# Nanobody variants against a Paenibacillus glyoxalase

A tryptophan on a β-strand marked the binding site on this glyoxalase from Paenibacillus, along with other aromatic residues and several loops.

Target sequence: MPDLNERTNKLYIKHAVGSRMLLDVSGTQKPFELAECPRGWSFVIEQVDAETVQQLKGCARDLNIFYFVEQPGHPVHKRWFYDKDIPQLHHNAETGCLTIEIDSMMEYNNEKV

Starting nanobody: QVQLQESGGGLVQAGGSLRLSCAASERIFSISALGWYRQAPGKEREFVATIMPNDRTYYADSVKGRFTISRDNAKNTVYLQMNSLKPEDTAVYYCAAHDNETHGTPSYWGQGTQVTVSS

This is the structural model for those sequences.
């Protein structure tokens, strides 16, 4: 019985051009935290290697973050996070945690598509 | 169901200008990155320009400084202003939209409009 896997969290960090996937941290175990912060929103993502962080920093102006929550029997809750200028990225090389601060968000759902 | 409809293509002389329009449904317009791709005969479809909901724009190097993408939220319409046209700009131009549920490939395509630039 799959009742214990009711909620799936999908977090995608994509390049704006062509919606190209740069980092996918989706799963039923949520390896990231989302919180409000003075700038807007803060994502803290576990276990991101330095090469991936350098790639993300190299195209920081072009990043879009999508956070989708899927539950059986419910519409998918979709949020699109973006920055009006450049998101702020900070990597703690000791822990492997990547923090992304971003200033804008838009909600939508599948029932409107 | 037609969700994206291009117009404004035609024949124009080199150095001329042309403005393409893409009418989108309200739903597609409000949730998508909208843009333009083109395909010349015998070539692969290539990216031209895109505009994000936050109005940030992106261009292929081959068109920077000559083409401008814009949008009119009241009409749910995206425009491509093409100036200083060259024969190599000859192609079918497609309006396209990403709803970000797919990766790397636009989710919706128009039927295309022909642009022909003569010498």
């Amino acid at each position: 019985m799959p009742d214990l896997n009711e909620r799936t969290n999908k977090l995608y960090i994509k390049h704006a051009v062509g919606s190209r996937m740069l980092l996918d941290v989706s799963g039923t175990q949520k390896p990231f935290e989302l919180a409000e912060c003075p700038r807007g929103w803060s994502f803290v993502i576990e276990q991101v290697d330095a090469e991936t962080v350098q790639q993300l920093k190299g195209c920081a102006r072009d990043l879009n973050i999508f956070y989708f929550v899927e539950q059986p029997g419910h519409p998918v809750h979709k949020r699109w996070f973006y920055d009006k200028d450049i998101p702020q990225l900070h990597h703690n090389a000791e822990t492997g945690c990547l923090t992304i601060e971003i200033d804008s968000m838009m909600e939508y759902n599948n029932e409107k598509v | 169901q037609v969700q994206l409809q291009e117009s404004g293509g035609g024949l124009v002389q080199a150095g001329g200008s042309l403005r393409l329009s893409c009418a989108a449904s309200e739903r597609i317009f409000s949730i998508s990155a909208l843009g333009w791709y083109r395909q010349a005969p015998g070539k692969e479809r290539e990216f031209v320009a895109t505009i994000m909901p936050n109005d940030r724009t992106y261009y292929a190097d081959s068109v920077k400084g000559r083409f401008t993408i814009s949008r009119d939220n009241a009409k749910n319409t995206v425009y491509l202003q093409m100036n200083s046209l060259k024969p190599e700009d000859t192609a079918v131009y497609y309006c396209a939209a990403h709803d970000n549920e797919t990766h790397g490939t636009p989710s919706y395509w128009g039927q295309g409009t022909q642009v022909t630039v003569s010498s």

All structures and binding effects here were computed rather than measured, and they may be mistaken. Numbering is sequential along each chain and follows no antibody scheme. Each variant was built on and compared with the template, meaning the best design up to that point.

## Met52Val/Pro53Phe/Tyr58Ile

In the binder's CDR2, Met52 lay against target Ala16 and Trp80, Pro53 against target Trp80 and Met106, and Tyr58 against target Ala16, Val17 and Asp62. With all three replaced, predicted binding was much weaker. The variant could not be placed reliably on the target, and no single edit could be blamed.

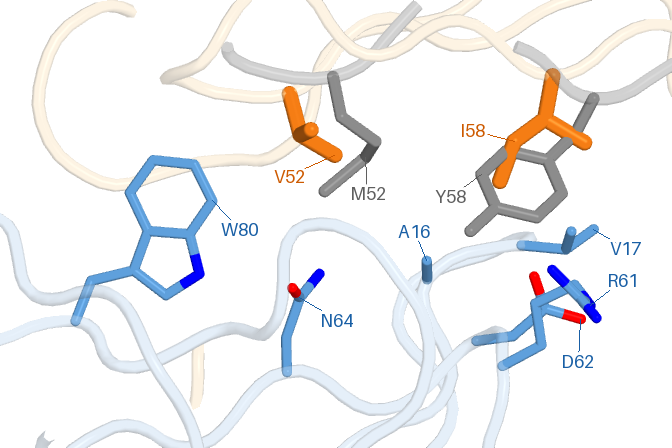
Tyr58Ile and Met52Val, with old side chains in gray and new ones in orange, near target Ala16, Val17, Asp62 and Trp80 in blue. Here and below, any dashes link polar atoms that lie close in one sampled model; the description keeps to bonds found in a majority of the models.

## Tyr58Ile/Asn100Ser/Gly104Glu

Here Tyr58Ile accompanied two CDR3 edits. Asn100 had hydrogen-bonded to target Lys14 and Ser19 and touched Phe66, while the Gly104 backbone paired with that of target Gly18 and Ser19. The variant ranked far worse. Its binding geometry was uncertain, leaving the cause unresolved.

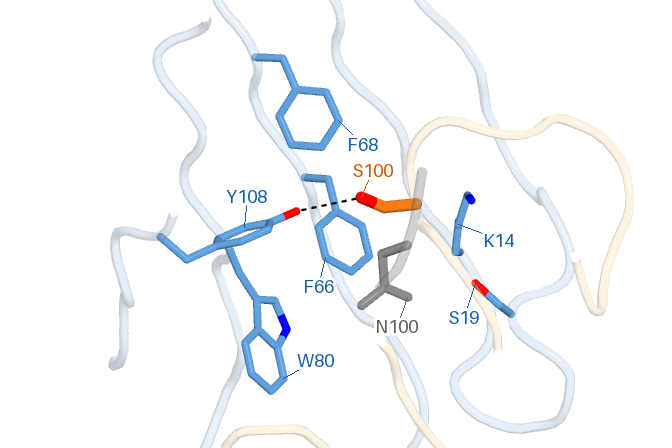
Asn100Ser beside target Lys14, Ser19 and Phe66.

## Tyr58Asn

This edit alone shortened the binder side chain lying over target Ala16, Val17 and Asp62. It was predicted to be very harmful. No dependable complex emerged, but asparagine may have been too short to cover that patch.

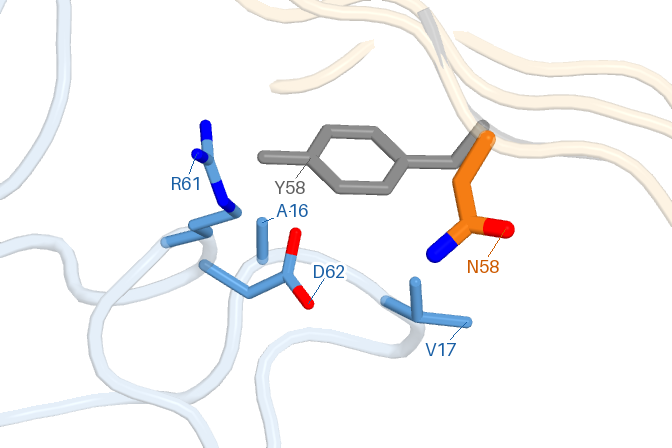
Tyr58Asn with target Ala16, Val17, Arg61 and Asp62.

## Tyr58Phe

Phenylalanine kept the ring of binder Tyr58, which faced the same patch, and removed only the hydroxyl. Predicted binding was weaker, though the loss was smaller than with asparagine. The new contacts were uncertain, but the pair of results suggested that both reach and a polar tip mattered.

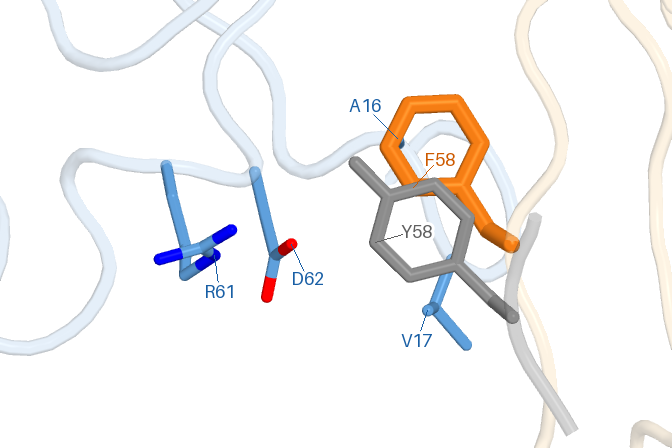
Tyr58Phe near target Ala16, Val17 and Asp62.

## Met52Gly/Asn54Ile

These CDR2 edits removed the side chain touching target Ala16 and Trp80 and made the one beside target Tyr82 hydrophobic. The combination ranked worse and had no trustworthy placement. Lost packing or a more flexible loop could have contributed.

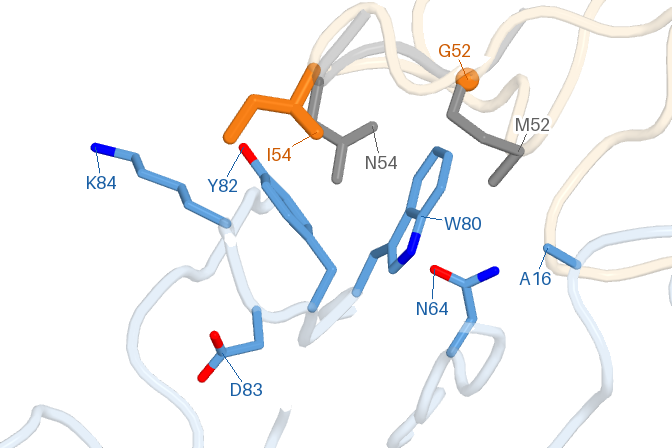
Asn54Ile and Met52Gly, laid onto the template's pose, near target Ala16, Trp80 and Tyr82.

## Ile31Leu/Arg56Tyr/His98Ile

One residue changed in each CDR. Ile31 had touched target Tyr108, Arg56 had hydrogen-bonded to the target backbone at Arg61, Lys84 and Asp85, and His98 had rested on target Gly18 and Ser19. Predicted binding became much weaker. Tyrosine cannot reproduce arginine's spread of hydrogen-bond donors, but with three edits and no reliable structure, that explanation remained a guess.

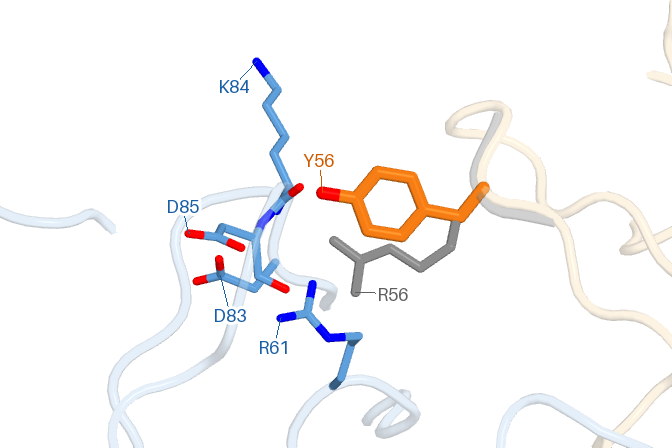
Arg56Tyr, overlaid on the template's pose, with target Arg61, Asp83, Lys84 and Asp85.

## Met52Val/Asp99Phe/Asn100Glu

Binder Met52 had met target Ala16 and Trp80, Asp99 had only grazed target Tyr108, and Asn100 had contacted target Lys14, Ser19 and Phe66. Changing them together was predicted to be harmful. The modelled complex was too uncertain to show why.

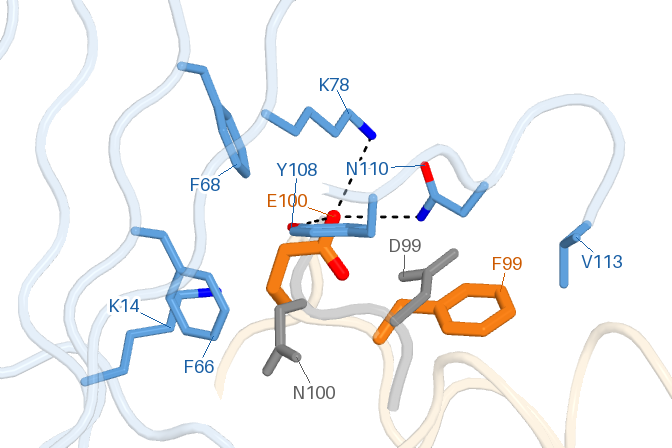
Asn100Glu and Asp99Phe among target Lys14, Phe66, Lys78 and Tyr108.

## Met52Thr

A short, branched residue replaced the binder methionine that reached target Ala16 and Trp80. This variant ranked worse. Its contacts could not be established, although methionine's length and flexibility plausibly suited the tryptophan ring better.

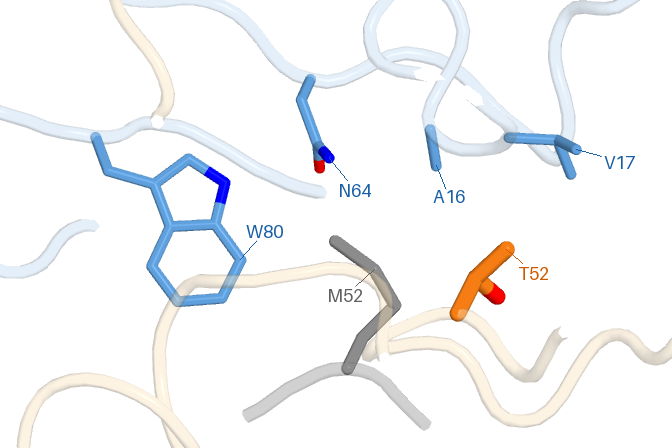
Met52Thr beside target Ala16, Asn64 and Trp80.

## Asn54Lys/Asn100Thr

Two binder asparagines changed, one next to target Tyr82 and the other bonded to target Lys14 and Ser19. Predicted binding weakened, so the starting design remained the template. No clear binding mode was available to separate the edits' effects.

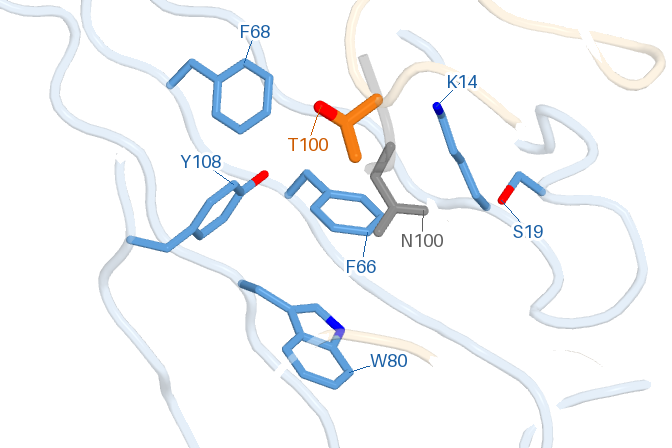
Asn100Thr with target Lys14, Ser19 and Phe66.

## Asn100Leu

Leucine, similar in size but nonpolar, replaced the CDR3 asparagine that bonded to target Lys14 and Ser19 and touched Phe66. Predicted binding was much stronger, and the variant became the template.

Leu100 nestled against target Phe66, Trp80 and Tyr108. This aromatic cluster probably suited a hydrocarbon better than an amide, which is costly to remove from water. Elsewhere, binder Arg27 gained hydrogen bonds to the backbone of target Asn109 and Glu111, and binder Glu101 gained a backbone hydrogen bond to target Lys14. Binder His98 lost contact with target Gly18 and Ser19, as did binder Arg56 with the backbone of target Lys84.

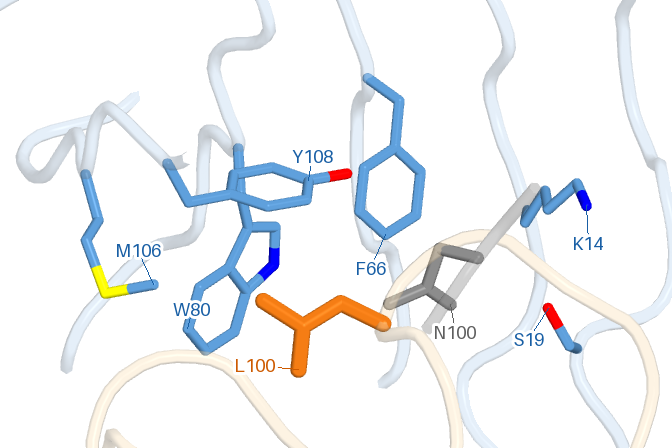
Asn100Leu among target Phe66, Trp80, Met106 and Tyr108.

## Arg27Lys/Tyr58Arg/Tyr108Asp

In the new template, CDR1 Arg27 bonded to target Asn109 and Glu111, Tyr58 covered target Ala16 and Val17, and the binder's own Tyr108, in CDR3, brushed target Lys112. The variant ranked better, and all three edits were carried forward.

Lys27 only skimmed its former partners, Arg58 leaned on target Val17, and Asp108 made no lasting contact. Binder Glu101 gained packing against target Tyr12 and Lys14 and a salt bridge to the latter. Binder Arg56 moved clear of the like charge on target Arg61 but lost bonds to the backbone of target Asp83 and Asp85. Arginine at 58 fitted the idea of a long side chain with a polar tip, though no edit was isolated.

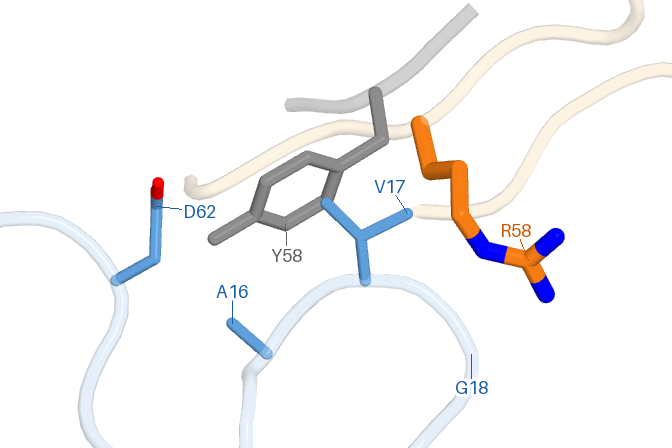
Tyr58Arg near target Ala16, Val17, Gly18 and Asp62.

## Met52Trp/Glu101Arg

Binder Met52 rested on target Trp80. Glu101 in CDR3 touched target Tyr12, Phe66 and Phe68, made backbone hydrogen bonds to target Lys14 and Ser19, and formed a salt bridge with that lysine. The paired edits were predicted to be very harmful, and no credible placement emerged. Charge reversal near the lysine, crowding at the tryptophan, or both could have been responsible.

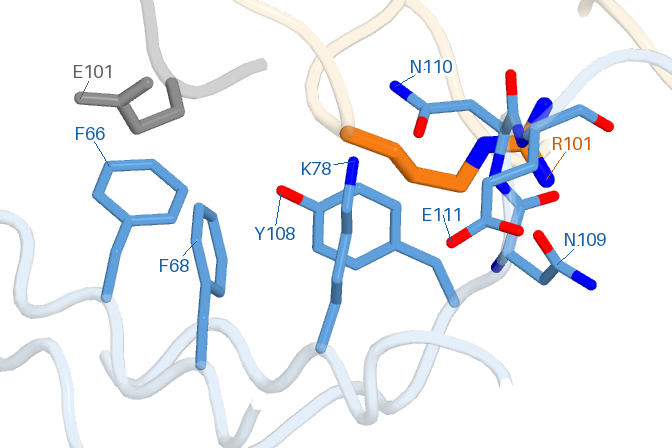
Glu101Arg, laid onto the template's pose, near target Phe66, Phe68, Lys78 and Tyr108.

## Glu101Asp

This edit kept the charge but shortened the binder side chain paired with target Lys14. The result ranked worse. Asp101 retained the backbone bond to that lysine and contact with target Phe66 and Phe68, but lost the salt bridge and its hold on target Tyr12 and Ser19. Negative charge apparently needed glutamate's reach.

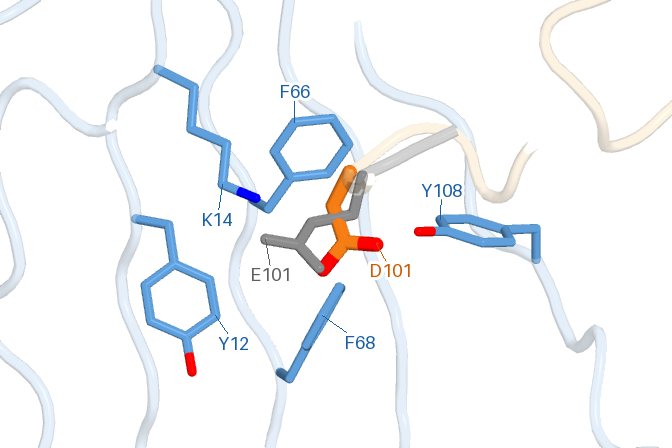
Glu101Asp with target Tyr12, Lys14, Phe66 and Phe68.

## Lys27Arg/Thr102Asn

Binder Lys27, in faint contact with target Asn109 and Glu111, reverted to arginine, while CDR3 Thr102, which had no steady partner, became asparagine. Predicted binding strengthened, and both edits entered the template. Arg27 again bonded to the backbone of those target residues, whereas Asn102 just grazed target Ser19. The restored bonds offered a plausible reason, but neither edit was tested alone.

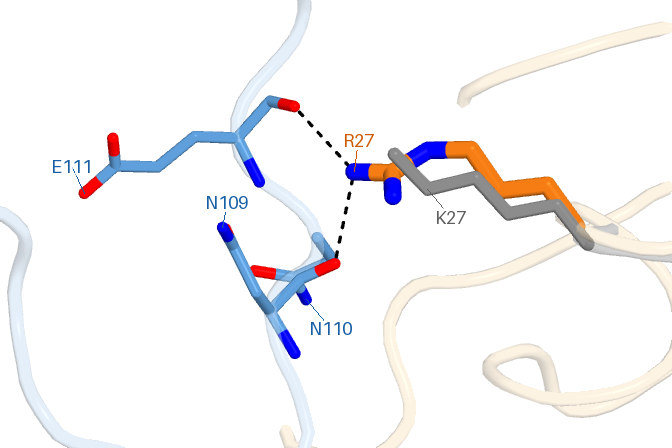
Lys27Arg beside target Asn109, Asn110 and Glu111.

## Arg56Asp/Arg58Val/His103Gln

Binder Arg56 bonded to the backbone of target Arg61 and formed a salt bridge with target Asp62. Arg58 touched target Val17, and His103 in CDR3 lightly met target Ala16, Gly18 and Ser19. Replacing all three gave a far worse ranking, with no reliable structure. An aspartate at 56 may have been repelled by the target's nearby acids, although the other edits could also have mattered.

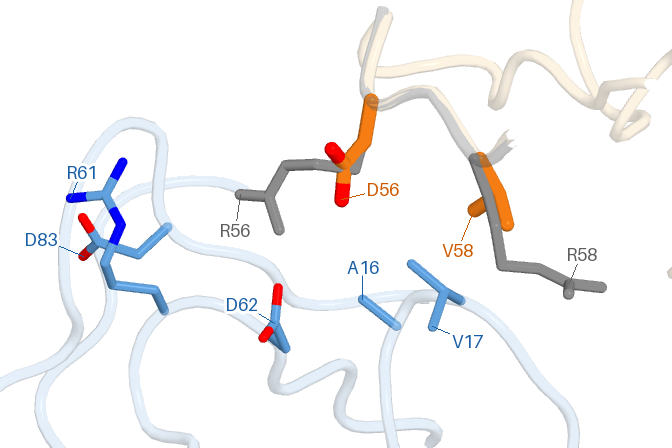
Arg56Asp and Arg58Val, overlaid on the template's pose, near target Val17, Arg61, Asp62 and Asp83.

## His103Leu

Leucine replaced the binder histidine that sat loosely by target Ala16, Gly18 and Ser19. The edit was predicted to be helpful and was kept. Leu103 settled against target Ala16 and Gly18, and both it and binder Glu101 gained backbone hydrogen bonds to target Ser19. A nonpolar side chain probably fitted more closely over these small residues.

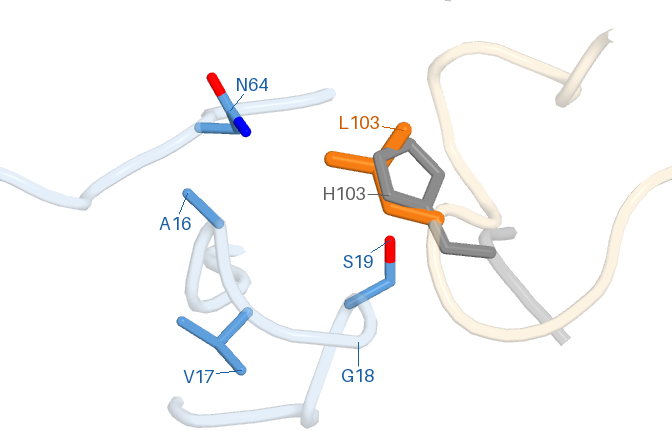
His103Leu with target Ala16, Val17, Gly18 and Ser19.

## What the predictions favored

The best design overall: QVQLQESGGGLVQAGGSLRLSCAASERIFSISALGWYRQAPGKEREFVATIMPNDRTRYADSVKGRFTISRDNAKNTVYLQMNSLKPEDTAVYYCAAHDLENLGTPSDWGQGTQVTVSS

It carried Tyr58Arg/Asn100Leu/Thr102Asn/His103Leu/Tyr108Asp, ranked far better than the start, and had a confidently modelled interface.

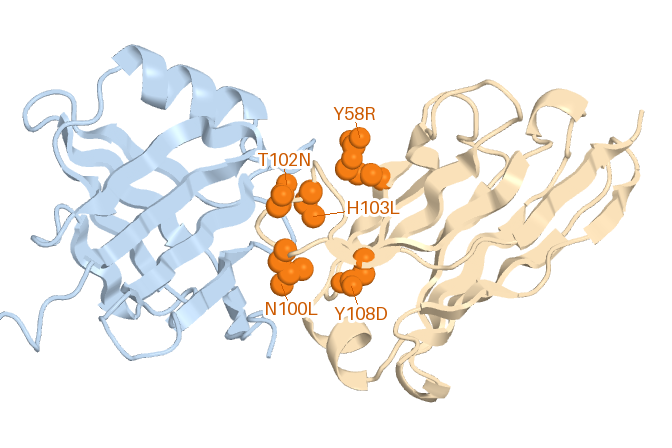
The final complex, with the target in pale blue, the binder in pale orange and side chains differing from the start as orange spheres.

The predictions most clearly favored leucine at two binder positions: 100, against target Phe66, Trp80 and Tyr108, and 103, over target Ala16 and Gly18. At binder position 101 they preferred glutamate to aspartate, and its salt-bridge partner in the final model was target Lys78. In CDR2 they favored methionine at 52 against target Trp80 and, apparently, a long, polar-tipped residue at 58 against target Val17. Binder arginines at 27 and 56 bonded to the backbone of target loops, though their support came only from combined edits.

Single edits argued against shortening binder residues 52, 58 or 101, or removing the polar tip at 58. More tentatively, the predictions disfavored charge reversal at 56 or 101 and a bulky ring at 52.